# Reshaping a nanobody's interface with HPr

The target is the phosphocarrier protein HPr from Bacillota: MVKRNIVLGNVANVQEFNRICGHMDFDVDLAQGKYLVDAKSIMGIFSLDMEKPLELCANTNDEALIDEKFKAFIQ

The starting binder is a nanobody: QLQLVESGGGLVQAGGSMRLSCAASGSIIGAVMGWHRQAPGKQRELVAAIKNDLIAYDDSVKGRFTISRDNTKNTVYLQMNSLKVEDTAVYYCARAVREGGGPALYWGQGTQVTVSS

Co-folded model of the target and the binder:
């Protein structure tokens, strides 16, 4: 599992982030405190506080893919 | 018990307009609400979502559809303008609620929108 700290901040970033997640062949989740949501669900992402840090949790071992595809959001 | 009741669907000619309403049984303040649609033979797909001032639209409806809410009436709206035949679908209101480790979607019964050429 690959984990990275990200910030989304605004609706345009949320939509692009969600679009990228939808193209991944593996599960992608966002964690924030005690909450874990499916990053492929826009209504799930909206249930978090997107102006604060989130933890990307990708069910893959491919760190390079995650860093490449999610570079714009990684802290 | 959470209840979502959609209304406002029907038959409309292409190019026309229609407004859907979704009445919730409780407060929608701060809630994640949305509209999905399911065309015949297709999967249910997101149309629009709203949480406070955050709004997202599917690309196919941007500029034509507007999601809004009235917190005093616990109601979410979908204003649909410049309707196309491909907008024909059952439209479902949804609310994201937290269960266990993440959100689950609760659905209304749906309202049919039919756009004729």
């Amino acid at each position: 599992m690959v984990k990275r700290n990200i910030v989304l901040g605004n609706v345009a970033n949320v939509q692009e982030f969600n679009r990228i997640c939808g193209h991944m062949d593996f599960d992608v989740d966002l964690a924030q405190g005690k909450y874990l949501v499916d990053a492929k669900s826009i209504m799930g992402i909206f249930s978090l506080d997107m102006e604060k840090p989130l933890e990307l949790c990708a069910n893959t071992n491919d760190e390079a893919l995650i860093d490449e595809k999610f570079k714009a959001f990684i802290q | 018990q959470l209840q979502l009741v959609e209304s406002g669907g029907g038959l409309v000619q292409a190019g026309g307009s229609m407004r859907l309403s979704c009445a919730a049984s409780g407060s929608i303040i701060g809630a994640v609400m949305g509209w999905h649609r399911q065309a015949p033979g297709k999967q249910r797909e997101l149309v629009a979502a709203i949480k406070n001032d955050l709004i997202a639209y599917d690309d196919s409806v941007k500029g034509r559809f507007t999601i809004s809410r009235d917190n005093t009436k616990n109601t979410v709206y979908l204003q649909m303008n410049s309707l196309k035949v491909e907008d024909t679908a059952v439209y479902y209101c949804a609310r994201a609620v937290r269960e266990g480790g993440g959100p689950a979607l609760y659905w209304g019964q749906g309202t049919q929108v039919t756009v004729s050429s």

The site spans a helical face of the target, including V11, Q15, I42, M43, F46 and S47, and a neighbouring strand carrying Y35, L36 and V37. The nanobody's CDR2 loop lies against target F46, while CDR3 reaches from target M43 to the strand. Residues are numbered sequentially along each chain, without an antibody numbering scheme.

All structures and outcomes here are a structural model's predictions, plausible but untested by experiment. Each candidate is built from the running best, initially the starting nanobody, and compared with it. Mutations are always in the binder.

## CDR3 and CDR2 across the strand and helical face

The first candidate carries G102Q, replacing a CDR3 glycine that only grazes target L36. It scores level with the starting design and is not kept. The model cannot place this variant with confidence, so what the glutamine touches is unknown.

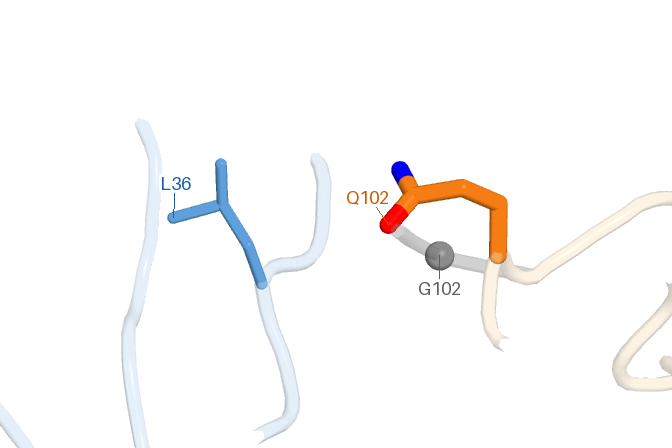
G102Q overlaid on the earlier pose near target L36, with the old residue in gray, the new side chain in orange and target residues in blue. Throughout, dashed lines are the polar contacts of just the one model drawn; the description keeps to bonds found in a majority of the models.

A49T/A96L enlarges two alanines: A49 in CDR2, which rests on target F46, and A96 in CDR3, which rests on target M43. The pair is predicted to destabilize the complex and is dropped. No reliable pose emerges. Crowding is plausible, but neither mutation can be blamed individually.

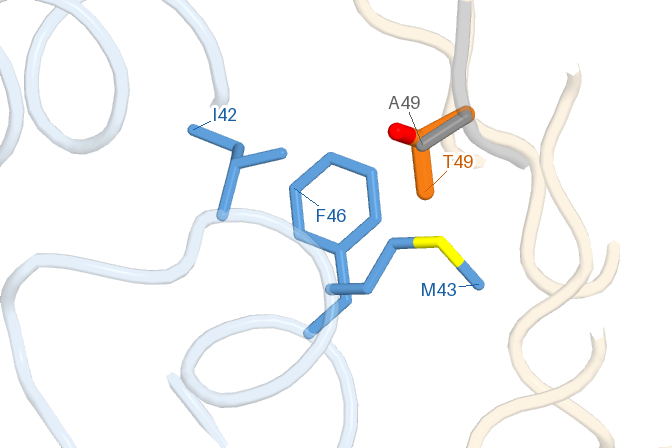
A49T superimposed on the earlier pose, beside target I42, M43 and F46.

A96G removes the methyl group with which this position meets target M43. By the model, the candidate is less likely to bind, so alanine stays. Its pose is uncertain, but glycine may both give up a nonpolar contact and loosen the base of CDR3.

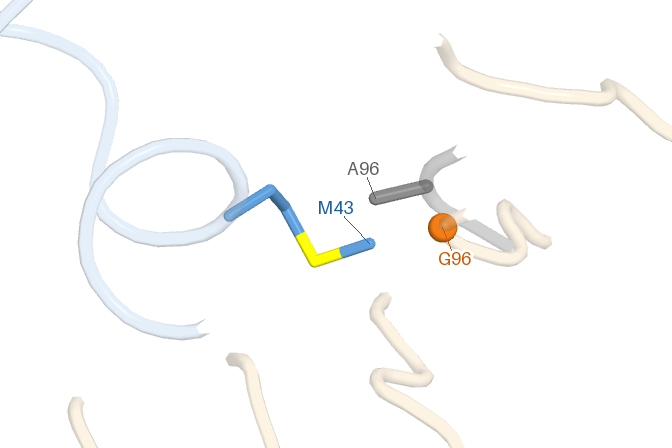
A96G next to target M43.

Next comes K51R/G102R. In CDR2, K51 lies against target F46 and hydrogen-bonds to the backbone of target F46 and L48, while G102 skims target L36. The combination is predicted to be advantageous and becomes the running best. R51 makes the same contacts as the lysine, and R102 still hardly reaches L36. The contacts therefore do not explain the gain or reveal which arginine supplies it.

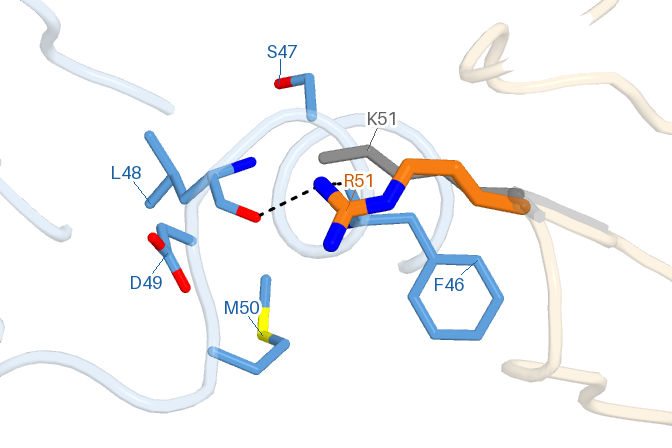
K51R alongside the target stretch from F46 to M50.

R98L replaces a CDR3 arginine that, in the running best, leans on target Y35 and forms a hydrogen bond with it. This mutation is predicted to stabilize the complex greatly, and it is carried forward. L98 nestles against target Y35 and S47, while binder A96 regains contact with target M43 and binder P103 meets target G44. A compact nonpolar side chain probably suits the tyrosine ring and lets the loop settle closer, outweighing the lost hydrogen bond.

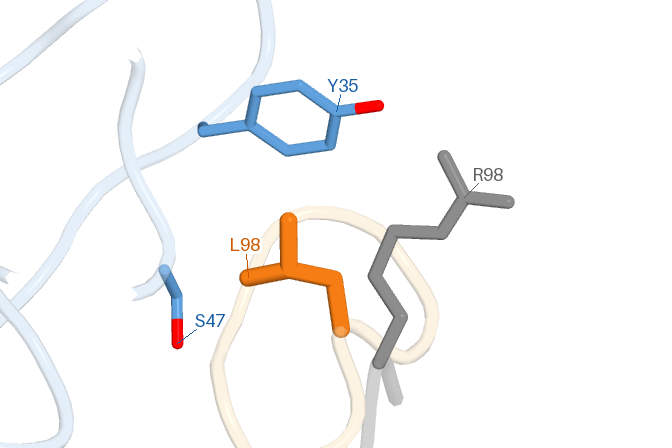
R98L with target Y35 and S47.

Farther along CDR3, L105H changes a leucine that sits against target M43. The candidate scores far below the running best and is discarded. Histidine still touches M43, but binder P103 loses target G44. A rigid, polar ring is probably a poorer partner for methionine than leucine is, so a contact can persist while its quality falls.

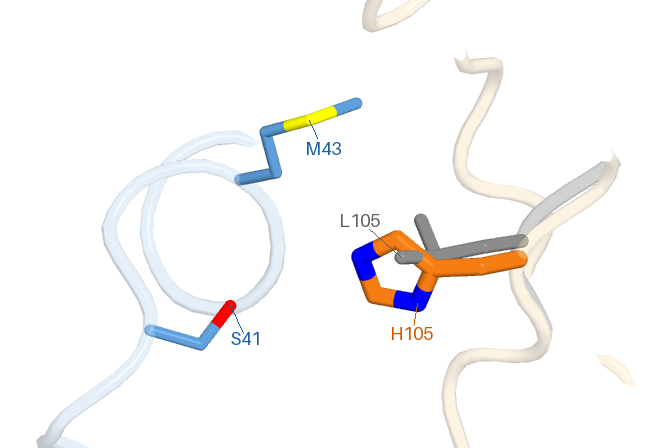
L105H near target S41 and M43.

R102A shortens the arginine that brushes target L36. The change is predicted to be harmful, and arginine is retained. Alanine makes only glancing contact with target Y35 and L36. Something about R102 evidently matters, although such faint contacts do not show what.

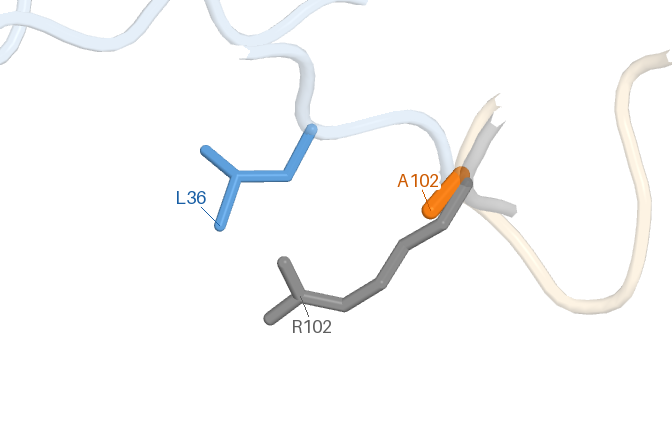
R102A beside target L36.

## Around target F46

L54M alters a CDR2 leucine lying against a nonpolar cluster of target V11, F46 and M50. The model finds this candidate more likely to bind, making it the new running best. Methionine touches the same residues. Its unbranched, flexible chain may follow their surface more closely while keeping the contact hydrophobic.

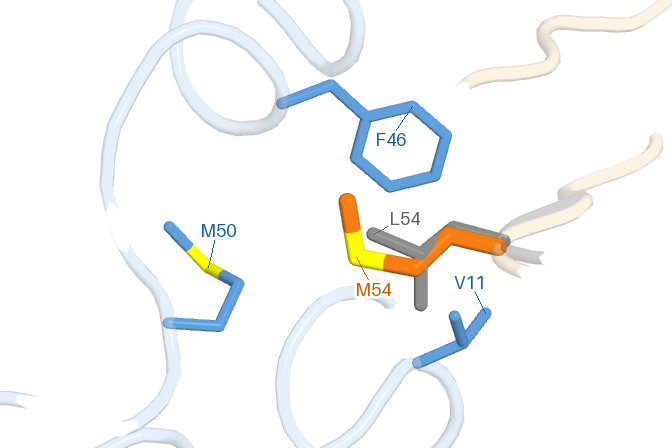
L54M among target V11, F46 and M50.

In A56Q/A94L, one mutation replaces a CDR2 alanine touching target Q15 and F46, and the other a CDR3 alanine touching target M43. Together they are predicted to be severely damaging, and both alanines stay. There is no dependable pose to inspect. The added bulk may not fit at one or both positions.

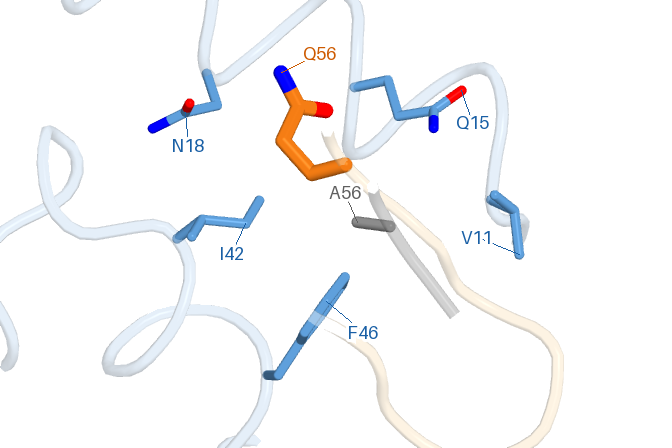
A56Q with target V11, Q15, N18, I42 and F46.

M54L/R102G restores two starting residues. In the running best, M54 contacts target V11, F46 and M50, and R102 now rests on target L36. The candidate scores far lower, so M54 and R102 remain. L54 misses M50, and G102 only skirts target Y35 and L36. Binder Y57 loses its backbone hydrogen bond to target Q15, though binder R51 gains one to the backbone of target L48. Given the earlier single mutations, both reversions probably contribute.

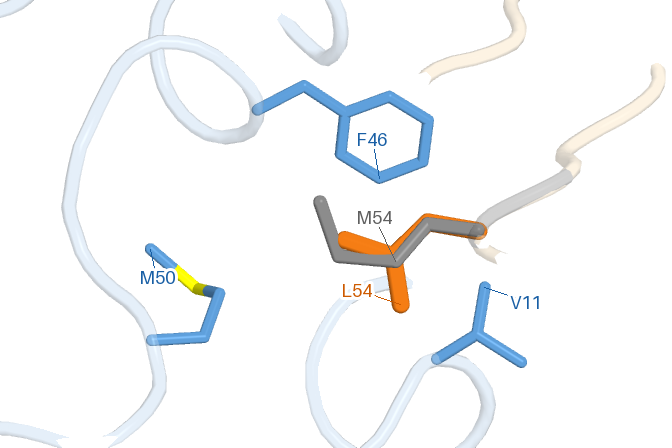
M54L facing target V11, F46 and M50.

R51S trims the arginine that lies on target F46 and, at this stage, hydrogen-bonds to the backbone of target F46 and S47. It is predicted to destabilize the complex markedly and is rejected. Serine still touches F46, but the hydrogen bonds vanish. It is probably too short to reach the backbone oxygens available to both lysine and arginine.

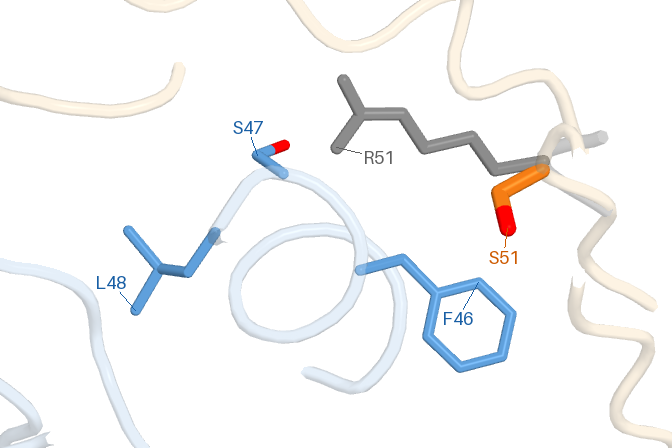
R51S near target F46, S47 and L48.

A56L puts a larger nonpolar residue where alanine meets target Q15 and F46. The mutation is predicted to be tolerated, with no advantage, so the running best is unchanged. Leucine touches target V11, Q15 and I42 but leaves F46. Elsewhere, binder H36 picks up target M43 as binder L46 and A94 lose it. New hydrogen bonds join binder R51 to the backbone of target L48, and binder K62 to target Q15. These gains and losses seem to cancel.

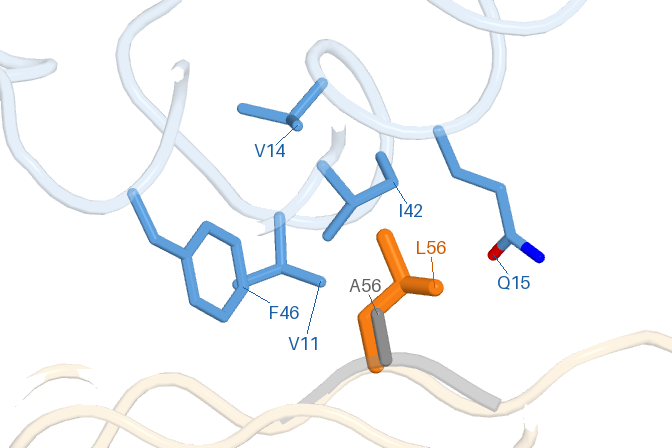
A56L surrounded by target V11, V14, Q15, I42 and F46.

A49S adds a hydroxyl group to the alanine facing target F46. By the model, this candidate is far less likely to bind, and it is set aside. Its pose is unresolved. Since serine is scarcely larger than alanine, the likely cost is burying a polar group against an aromatic ring without a good hydrogen-bond partner.

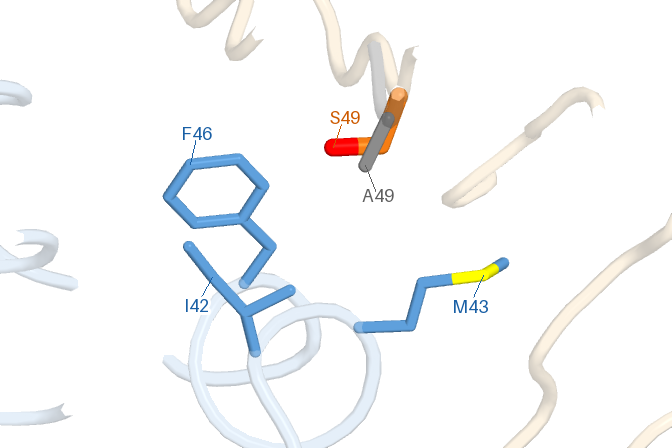
A49S opposite target I42, M43 and F46.

## Between the strand and the M43 helix

P103A replaces a CDR3 proline in contact with target V37 and G44. The mutation is predicted to be helpful and joins the running best. Alanine keeps V37 but gives up G44, so added contact cannot account for the result. Removing proline's ring may let the backbone lie more comfortably beside the target strand.

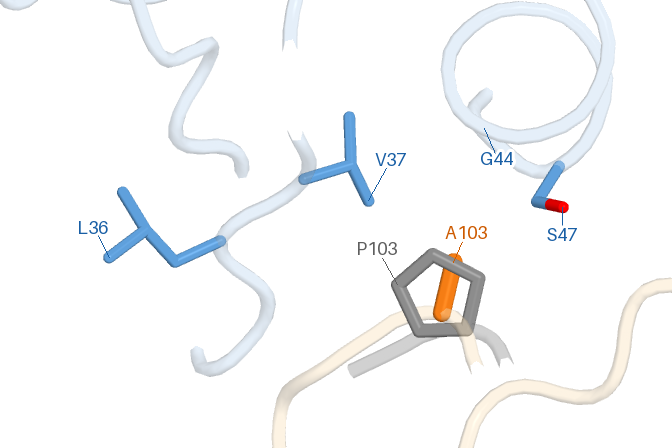
P103A with target L36, V37, G44 and S47.

A49Y/A96I introduces an aromatic ring where alanine meets target F46, and a branched chain where alanine meets target M43. The pair is predicted to be very harmful and is not adopted. The model settles on no trustworthy arrangement. As with A49T/A96L, lack of room is a reasonable guess, though the two mutations cannot be separated.

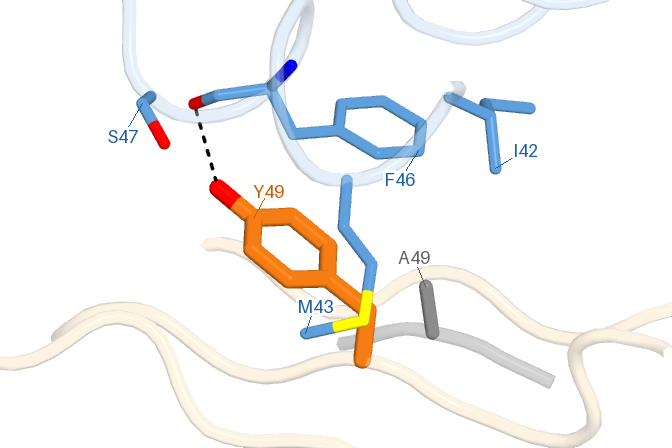
A49Y beside target I42, M43, F46 and S47.

A96W, on its own, swaps the methyl group against target M43 for an indole ring. This candidate scores well below the running best, which keeps its alanine. Tryptophan reaches target M43 and G44, but binder G101 loses its backbone-to-backbone hydrogen bond with target L36, and binder A103 parts from target V37. The ring appears to lever CDR3 off the strand. With glycine also disfavored, the position seems to need a small side chain.

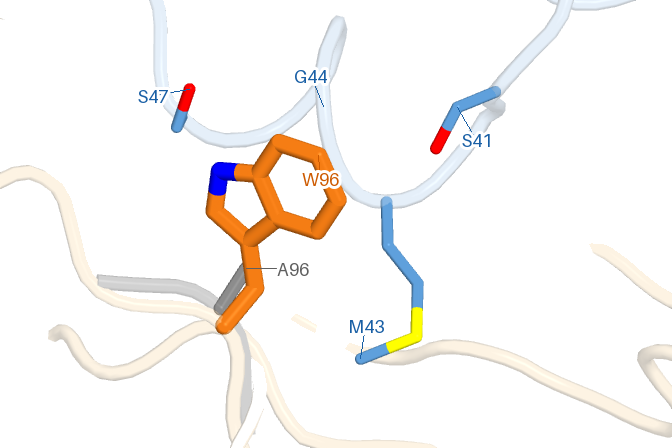
A96W near target S41, M43, G44 and S47.

R102M exchanges the arginine resting on target L36 for a long, uncharged residue. It is predicted to be harmless but brings no gain, so R102 stays. Methionine makes only marginal contact with L36, and the positive charge appears dispensable. Length may help, since alanine falls short, yet glutamine offers no gain over glycine in the starting design, so the explanation is incomplete.

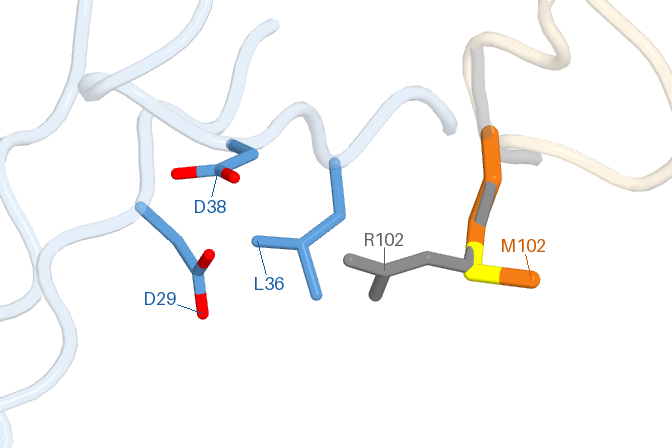
R102M with target D29, L36 and D38.

A49R places a long, charged side chain at the alanine that contacts target F46. The mutation is predicted to be highly damaging and is left out. No credible pose is found. Arginine probably brings both too much bulk and too much polarity to a tight nonpolar space, a reading consistent with the other substitutions here.

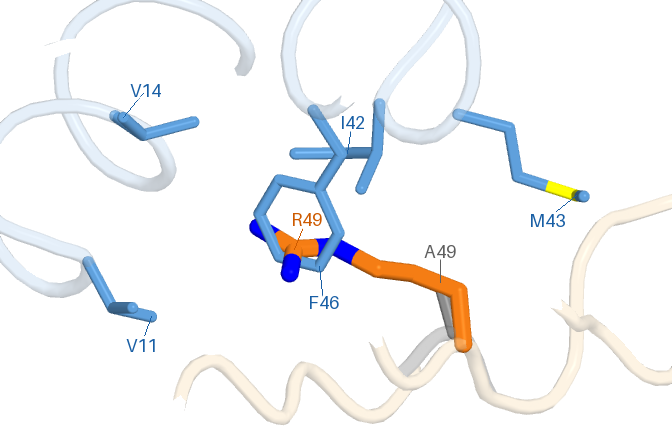
A49R laid over the earlier pose, with target V11, V14, I42, M43 and F46.

## The whole interface

The best design overall carries K51R/L54M/R98L/G102R/P103A: QLQLVESGGGLVQAGGSMRLSCAASGSIIGAVMGWHRQAPGKQRELVAAIRNDMIAYDDSVKGRFTISRDNTKNTVYLQMNSLKVEDTAVYYCARAVLEGGRAALYWGQGTQVTVSS

It scores far above the starting nanobody, and the model is confident in its predicted interface.

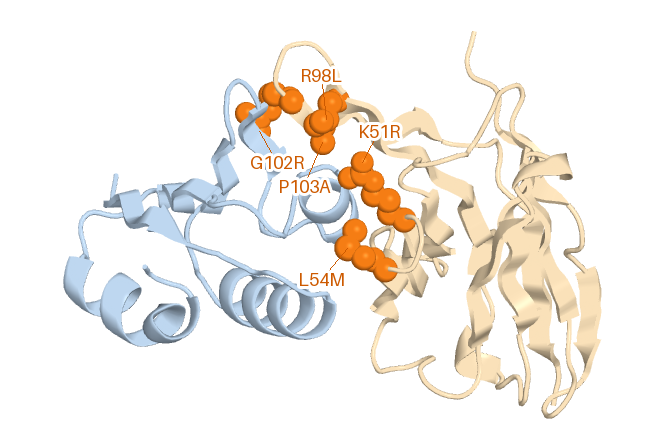
The final complex, with the target in pale blue, the binder in pale orange and side chains that differ from the start as orange spheres.

The predictions favor a close, nonpolar fit around target M43 and F46, supplied by binder V32, L46, A49, A56, A94, A96 and L105. Alanine is the preferred residue among those tried at 49 and 96, and leucine is preferred to histidine at 105. Position 56 has more latitude, accepting leucine without benefit.

Around that core, the model favors a long hydrogen-bond donor at binder position 51 to reach the target backbone, a flexible methionine at 54 against target V11 and F46, and leucine at 98 against target Y35 and S47. Along the strand, it favors keeping binder G101 paired with the backbone of target L36, with arginine or methionine at 102 and alanine at 103.

The changes to avoid, by these predictions, are polarity or bulk at binder position 49, either glycine or a large ring at 96, a polar ring at 105, and short residues at 51 or 102. Enlarging 94 is also suspect, although that evidence comes only from a paired mutation.